# Designing a minibinder against an OsmC family peroxiredoxin

The target is an OsmC family peroxiredoxin from Cryosericum.

Target sequence: MDIELEFERVDEVLGVARSRGVELIFDTGHGIDKQGLWPMEVLVASLGGCLNLDLGAVMGLSGYPVEKLTMTLRGHRDDNIPCIDTASYHVDIWSAHLSQQAAEELLSYALGRSTIYNTLAKAVKLDITITAHTS

Starting binder: HLSESERIRRMFRTLDLFFEAVVESGEPPMRTIEELRAFARRFVREAGVPPFDPSQIESLFVLYKHTMLGQ

The two are predicted to dock like this:
Amino acid sequence: MDIELEFERVDEVLGVARSRGVELIFDTGHGIDKQGLWPMEVLVASLGGCLNLDLGAVMGLSGYPVEKLTMTLRGHRDDNIPCIDTASYHVDIWSAHLSQQAAEELLSYALGRSTIYNTLAKAVKLDITITAHTS
Amino acid sequence: HLSESERIRRMFRTLDLFFEAVVESGEPPMRTIEELRAFARRFVREAGVPPFDPSQIESLFVLYKHTMLGQ
Repeated sequence: MDIELEFERVDEVLGVARSRGVELIFDTGHGIDKQGLWPMEVLVASLGGCLNLDLGAVMGLSGYPVEKLTMTLRGHRDDNIPCIDTASYHVDIWSAHLSQQAAEELLSYALGRSTIYNTLAKAVKLDITITAHTS
Repeated sequence: HLSESERIRRMFRTLDLFFEAVVESGEPPMRTIEELRAFARRFVREAGVPPFDPSQIESLFVLYKHTMLGQ
């Protein structure tokens, strides 16, 4: 199973990835005029996207409609070595009748199915937690 | 009535069996929800598990596309 994208340098700050007519902007700029995320932010955010889809699907299959889902995401770049050494994700989930224990079980199963989680875990220490909120 | 935890774990076992069946089938990737629904009907009959309702089929297709097709 293969994926393919095209990438174009726009200038010294901006680059654009394209797939099937959809664009993702990379921007190394700072401050209020940014038009896209830093490469490191995109990498960290990719697991957030994967979690949203996988956890949402597993919840739906298990009888828990997703009323609201938000995340806070953090990546840490080593000061000396050019790599991300840790990343953390905290999921806040709202669903009727969902207990905290059930949320943790659903998250654990979804992570096992996550391509991005299993990829990043080979190189990055991942800390992923969830809090269930009753509606 | 099953406990919340037992109901969830029963679904996990069903999903593990489902994806195992997809791999073992050797069939071409399912590209439409109709193809997935047809496969799921055969799967539940053969495995002796409860059928998926329509909203579960929607969720199963999302999980399938992400897990098996990288989408």

All structures and binding effects described here come from computation rather than measurement.

## Helices 1 and 3 of the binder

What happens with S5→D/S55→A in the binder? S5, in helix 1, hydrogen-bonds to the target's E105, while S55, in helix 3, has no steady partner.

Result: Computed binding goes down, so the starting design remains the parent for the next variant. A55 also makes no steady contact. D5 puts a negative charge beside E105, probably trading a hydrogen bond for repulsion.

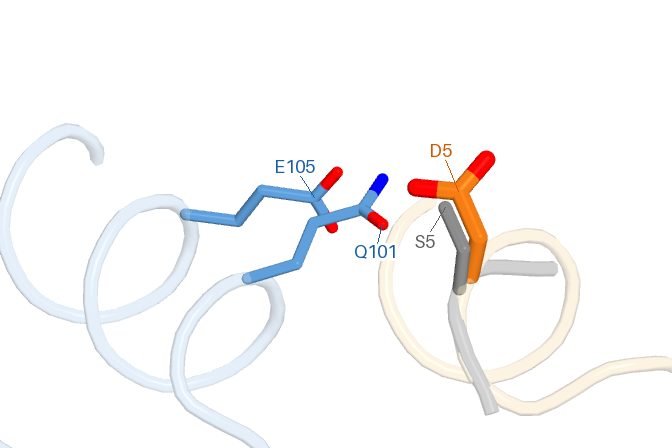
S5→D near the target's Q101 and E105, with the old side chain gray, the new one orange and target residues blue. Only one of the repeated predictions is pictured each time, with dashes for its possible hydrogen bonds; the description keeps to bonds found in a majority of the models.

How does I8→L/H66→D/Q71→W fare? I8 packs against the target's Y64, A102 and L106. H66, in helix 3, touches target C50 and hydrogen-bonds to D54, and the terminal Q71 grazes L53.

Result: The variant is predicted to bind better and becomes the parent. L8 exchanges Y64 for E105, and W71 finds no steady partner. D66 hydrogen-bonds to the side chain and backbone of target T115, while binder T67 bonds to the backbone of R113. These bonds may outweigh the like charges of D66 and D54, though this variant alone cannot assign credit.

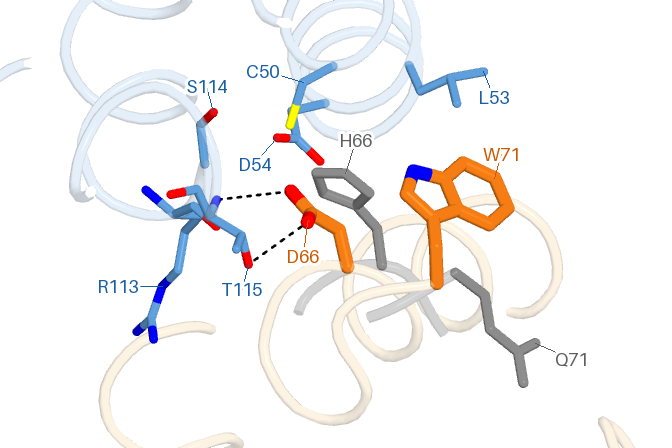
H66→D/Q71→W with the target's C50, L53, D54, R113 and T115.

What about L15→F/F19→M, further along helix 1? L15 rests on the target's L61 and Y109, and F19 on its R113.

Result: The pair is predicted to destabilize the complex. Both new side chains keep the same partners, so their contacts do not explain the decline. Binder E4 loses a hydrogen bond to target S99 and its contact with A102, perhaps because the helix shifts.

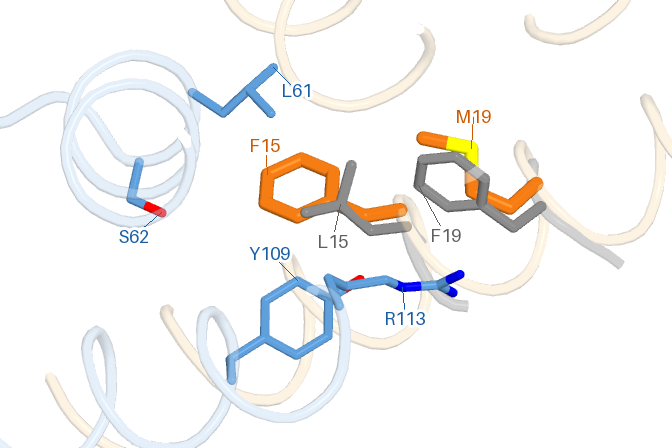
L15→F/F19→M beside the target's L61, S62, Y109 and R113.

How does the complex respond to L8→R/F52→Y? L8 touches the target's A102, E105 and L106, and F52, in a binder loop, leans on target L61.

Result: Computed binding drops sharply. R8 keeps those neighbors and adds a salt bridge to E105, and Y52 still meets L61, but binder E4 loses contacts with S99 and A102. Placing a charge and a hydroxyl against nonpolar surface may cost more than the salt bridge returns.

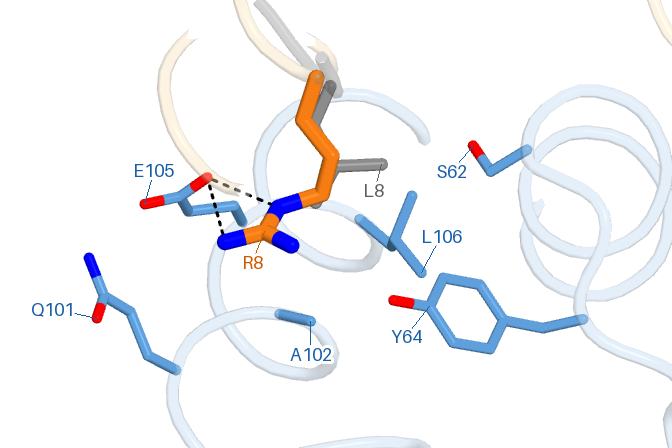
L8→R among the target's S62, Y64, A102, E105 and L106.

What follows from D66→E/G70→A? D66 hydrogen-bonds to the target's T115 and lies against D54, while G70, near the binder's end, only brushes T115.

Result: This variant is predicted to bind worse. A70 reaches target M1, but E66 loses the T115 bonds while staying near the negative D54, and binder T67 lets go of R113. One extra methylene probably spoils the hydrogen-bond geometry.

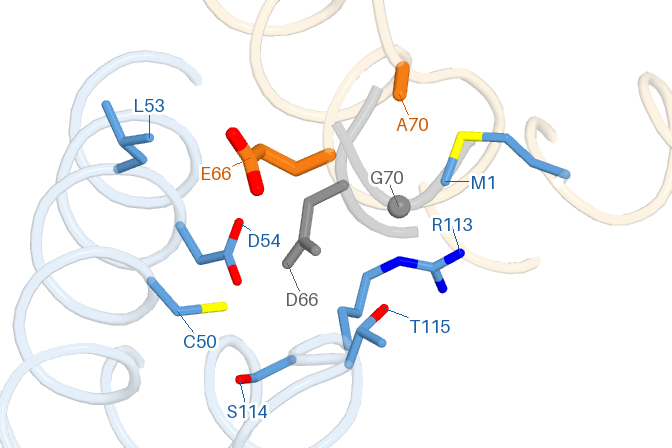
D66→E/G70→A with the target's M1, D54, R113 and T115.

## Around the target's L61, Y64 and Y109

What does L8→F/Q56→I do? L8 sits against the target's A102, E105 and L106. Q56, in helix 3, packs on target L61 and hydrogen-bonds to its backbone.

Result: The substitutions are predicted to be damaging. F8 additionally reaches S62 and Y64, yet binder E4 loses contacts with S99 and A102, suggesting that the ring crowds it. I56 still touches L61, but its hydrocarbon side chain cannot supply the hydrogen bond.

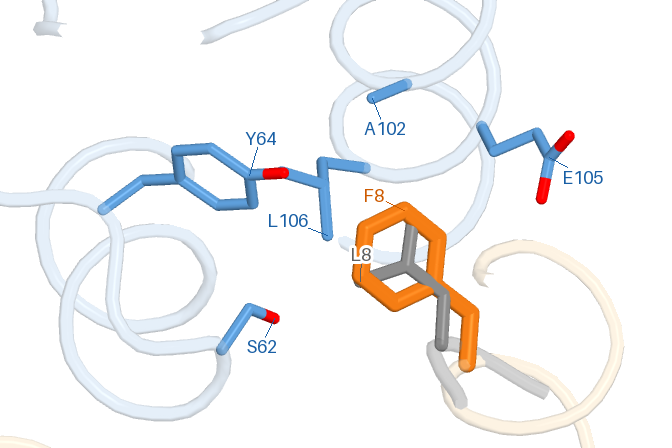
L8→F amid the target's S62, Y64, A102, E105 and L106.

And F12→H/F52→N/S59→L? F12, in helix 1, spans the target's E105, L106 and Y109. F52 touches target L61, and S59, in helix 3, touches A57 and L61.

Result: The complex is predicted to be much less stable. H12 retains only Y109, N52 has no steady contact, and L59 trades A57 for G60. Replacing two phenylalanines with smaller polar residues likely strips away hydrophobic packing, although the three effects cannot be separated.

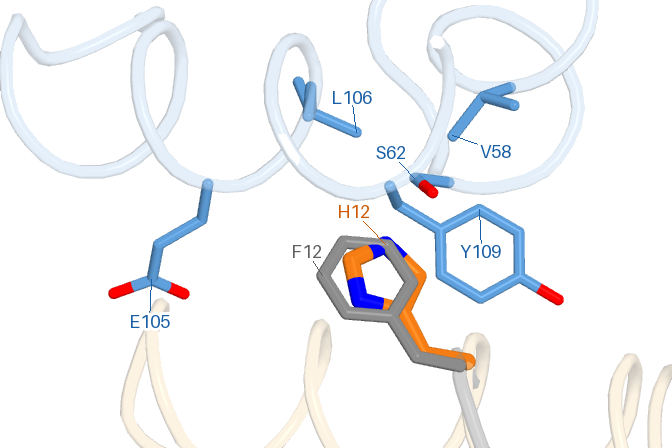
F12→H near the target's V58, E105, L106 and Y109.

Where does L8→I/W71→Q lead? Both restore starting residues. In the parent, L8 contacts the target's A102, E105 and L106, and W71 has no steady partner.

Result: Computed binding goes up, and this variant is the new parent. I8 regains Y64, binder R7 also packs on that ring, and binder M11 returns to L61, while Q71 just skims target M1. Isoleucine's shape may seat helix 1 better. Only H66→D now differs from the start, and the design is predicted to bind better than the start, which isolates aspartate's benefit.

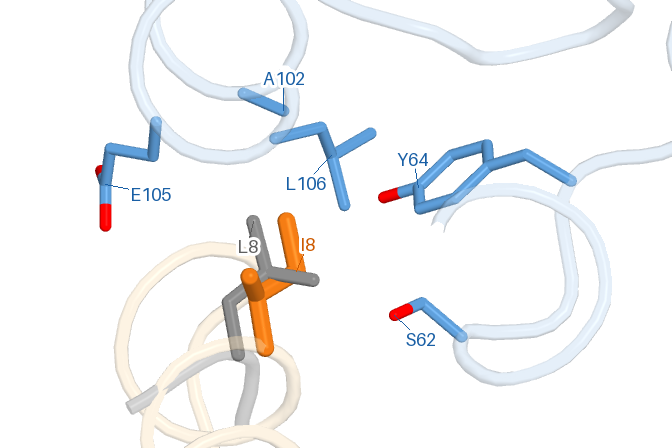
L8→I with the target's Y64, A102, E105 and L106.

What comes of E4→D/F52→T? E4, early in helix 1, hydrogen-bonds to the target's Y64 and S99 and packs on Y64 and A102. F52 lies on target L61.

Result: The variant is predicted to bind worse than its parent. T52 still touches L61, but D4 keeps only the hydrogen bond to Y64, and binder R7 and I8 both lose that tyrosine. Aspartate appears too short to bridge the target's Y64 and S99 loops.

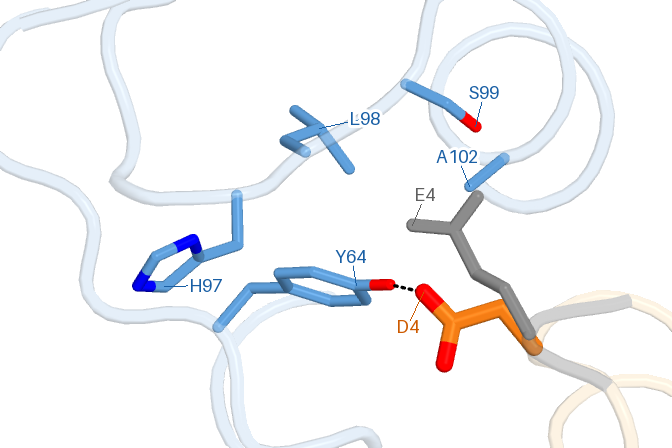
D4 in place of E4, near the target's Y64, S99 and A102.

How does F12→T/L15→V/D66→L compare? F12 covers the target's E105, L106 and Y109, L15 meets L61 and Y109, and D66 bonds to T115.

Result: These substitutions are predicted to be strongly damaging. T12 and V15 contact only Y109. L66 packs on target L53 and D54, removing the like-charge pairing but also the T115 bonds. Thinner packing on helix 1 and lost hydrogen bonds on helix 3 probably both contribute.

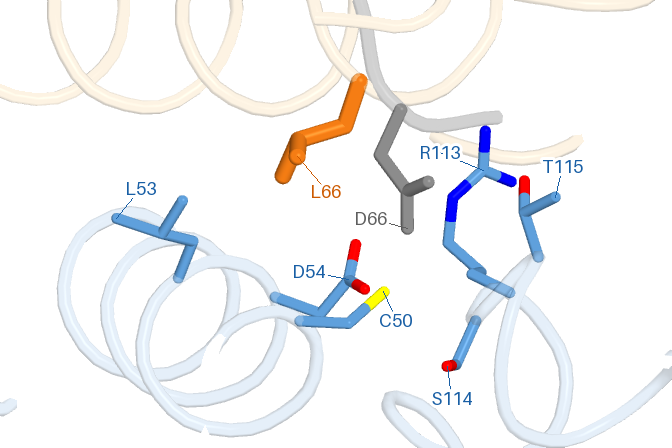
D66→L beside the target's L53, D54 and T115.

## Polar contacts and neighboring packing

What is the effect of E4→M/R9→A? E4 links the target's Y64 and S99, and R9, also in helix 1, forms a salt bridge with target E105.

Result: Computed binding falls. M4 merely packs on Y64, and A9 has no steady contact. Binder S5 loses its hydrogen bond to E105, and R7 its bonds to S62 and Y64, suggesting that these polar contacts support one another.

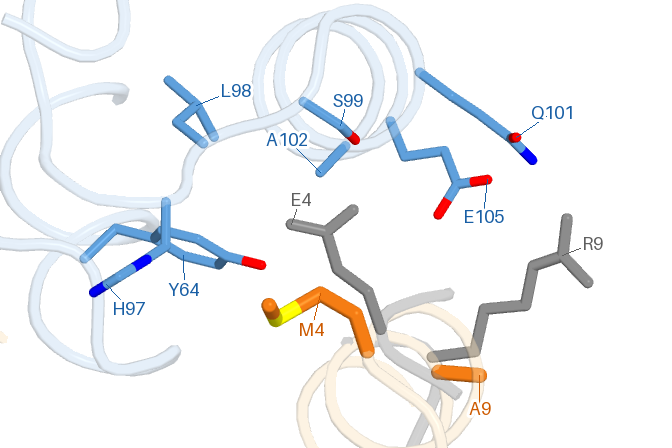
E4→M/R9→A with the target's Y64, S99, A102 and E105.

What about F19→L/D66→E? F19 lies against the target's R113, and D66 hydrogen-bonds to T115.

Result: The pair is predicted to destabilize the complex greatly. L19 hardly reaches R113, and E66 again stays near D54 without the T115 bonds. Binder L15 and D16 also lose contacts with Y109. Beyond the likely cost of E66, a flat ring may suit arginine's surface better than leucine does.

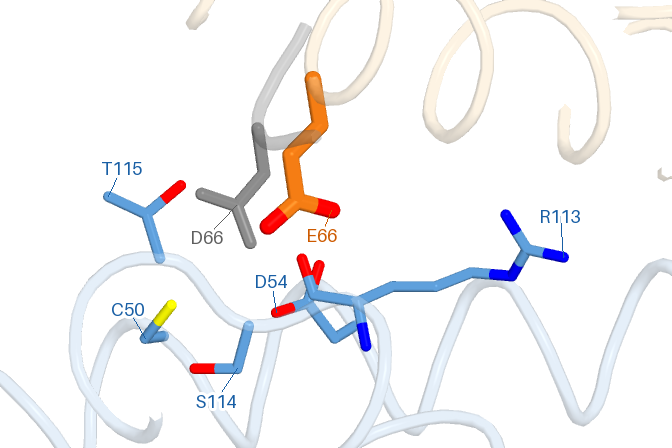
D66→E near the target's D54, R113 and T115.

How does S5→R/D66→H turn out? S5 hydrogen-bonds to the target's E105, and D66 sits beside target D54 while bonding to T115.

Result: This variant is predicted to bind far worse. Locally it looks attractive, since R5 forms a salt bridge with E105 and H66 hydrogen-bonds to D54. However, the T115 bonds disappear, binder V62 leaves L53, and L63 and T67 leave R113. Those losses fit aspartate's earlier advantage, though R5 may share the blame.

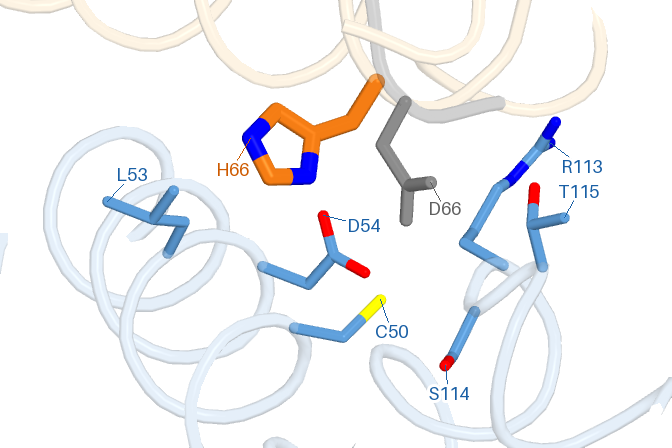
D66→H with the target's L53, D54, R113 and T115.

What happens with I8→V/Q56→D? I8 fits against the target's Y64, A102 and L106, and Q56 hydrogen-bonds to the backbone of target L61.

Result: Computed binding goes down steeply. V8, one carbon smaller, touches only L106. D56 remains against L61 without the hydrogen bond. The likely costs are an underfilled hydrophobic patch and a carboxylate that, unlike glutamine's amide, cannot donate a hydrogen bond.

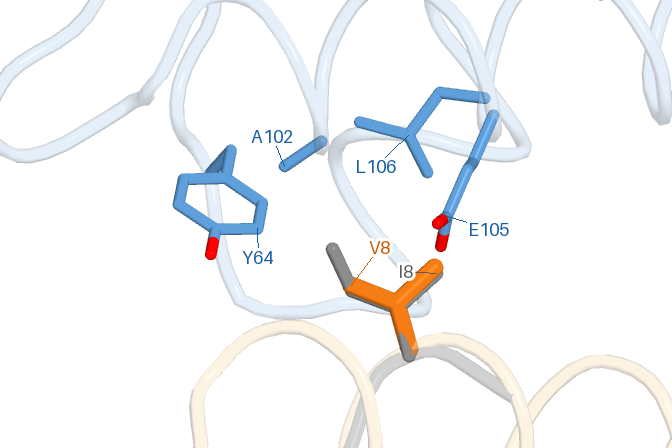
I8→V by the target's Y64, A102 and L106.

And R7→E/F19→Q/G70→D? R7, in helix 1, hydrogen-bonds to the target's Y64 and the backbone of S62, and also packs on Y64. F19 rests on target R113, and G70 grazes T115.

Result: The variant is predicted to bind much worse, and its placement on the target is too uncertain to describe new contacts. Losing arginine's hydrogen-bond donors and phenylalanine's ring could matter, but that is conjecture.

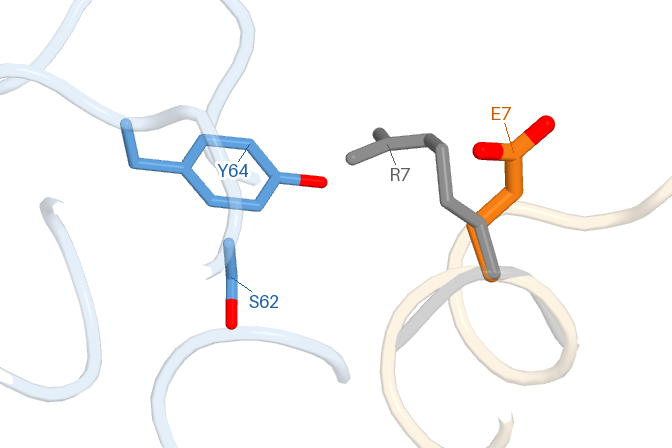
R7→E with the target's S62 and Y64.

What does E4→R/L63→F bring? E4 bonds to the target's Y64 and S99, and L63, in helix 3, packs on target D54, V58 and R113.

Result: These substitutions are predicted to be highly damaging. F63 adds contacts with A57, L61 and Y109, but R4 touches only target H97, and binder S5 and R7 lose their hydrogen bonds. As with D4 and M4, the network around Y64 seems to unravel. Whether F63 alone would help remains unknown.

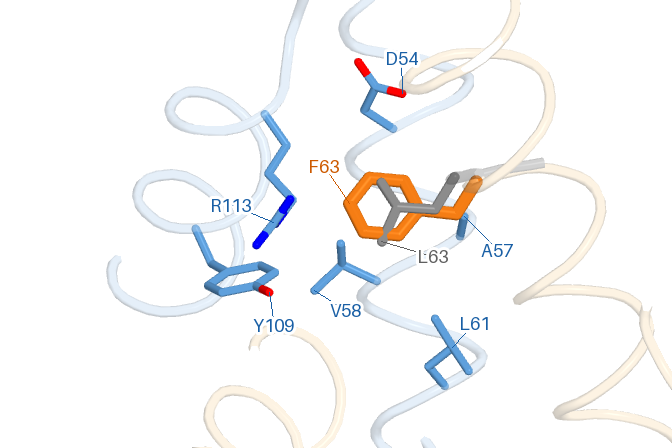
L63→F among the target's D54, A57, V58, L61, Y109 and R113.

## What the target wants from a binder

The best design overall is the starting binder with H66→D alone, and its interface is predicted with confidence.

Final binder: HLSESERIRRMFRTLDLFFEAVVESGEPPMRTIEELRAFARRFVREAGVPPFDPSQIESLFVLYKDTMLGQ

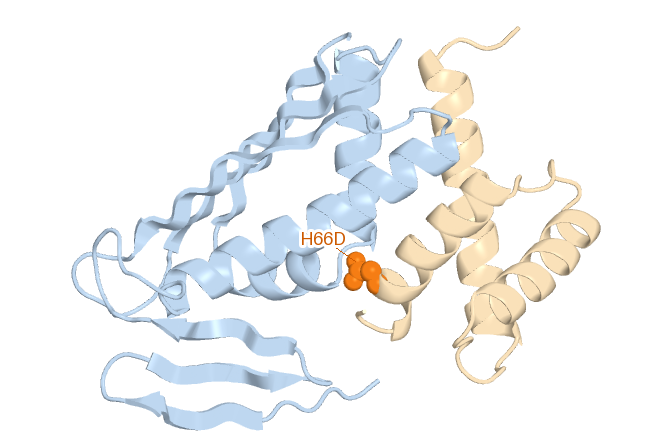
The whole final complex, with the target pale blue, the binder pale orange and the changed side chain at position 66 as orange spheres.

The predictions favor a hydrophobic center, with binder I8, F12 and L15 covering the target's Y64, A102, L106, Y109 and L61. Binder F52 and L60 also pack on L61, while F19 and L63 lie against R113. Fit seems to matter more than contact area, since variants with larger residues at 8 or 63 touch more of the target yet are predicted to bind worse.

Around this center, they favor polar side chains of the right reach: binder E4 for target Y64 and S99, R7 for S62 and Y64, S5 and R9 for E105, and Q56 for the L61 backbone. Binder D16, never varied, bonds to Y109 and R113. The best-supported preference is aspartate at 66, which hydrogen-bonds to T115 despite the nearby D54. Most other preferences are inferred from combined substitutions.

The predictions argue against an acid at position 5, a charge at 8, smaller or polar replacements for the hydrophobic center, and any exchange that gives up the hydrogen bonds of E4 or D66.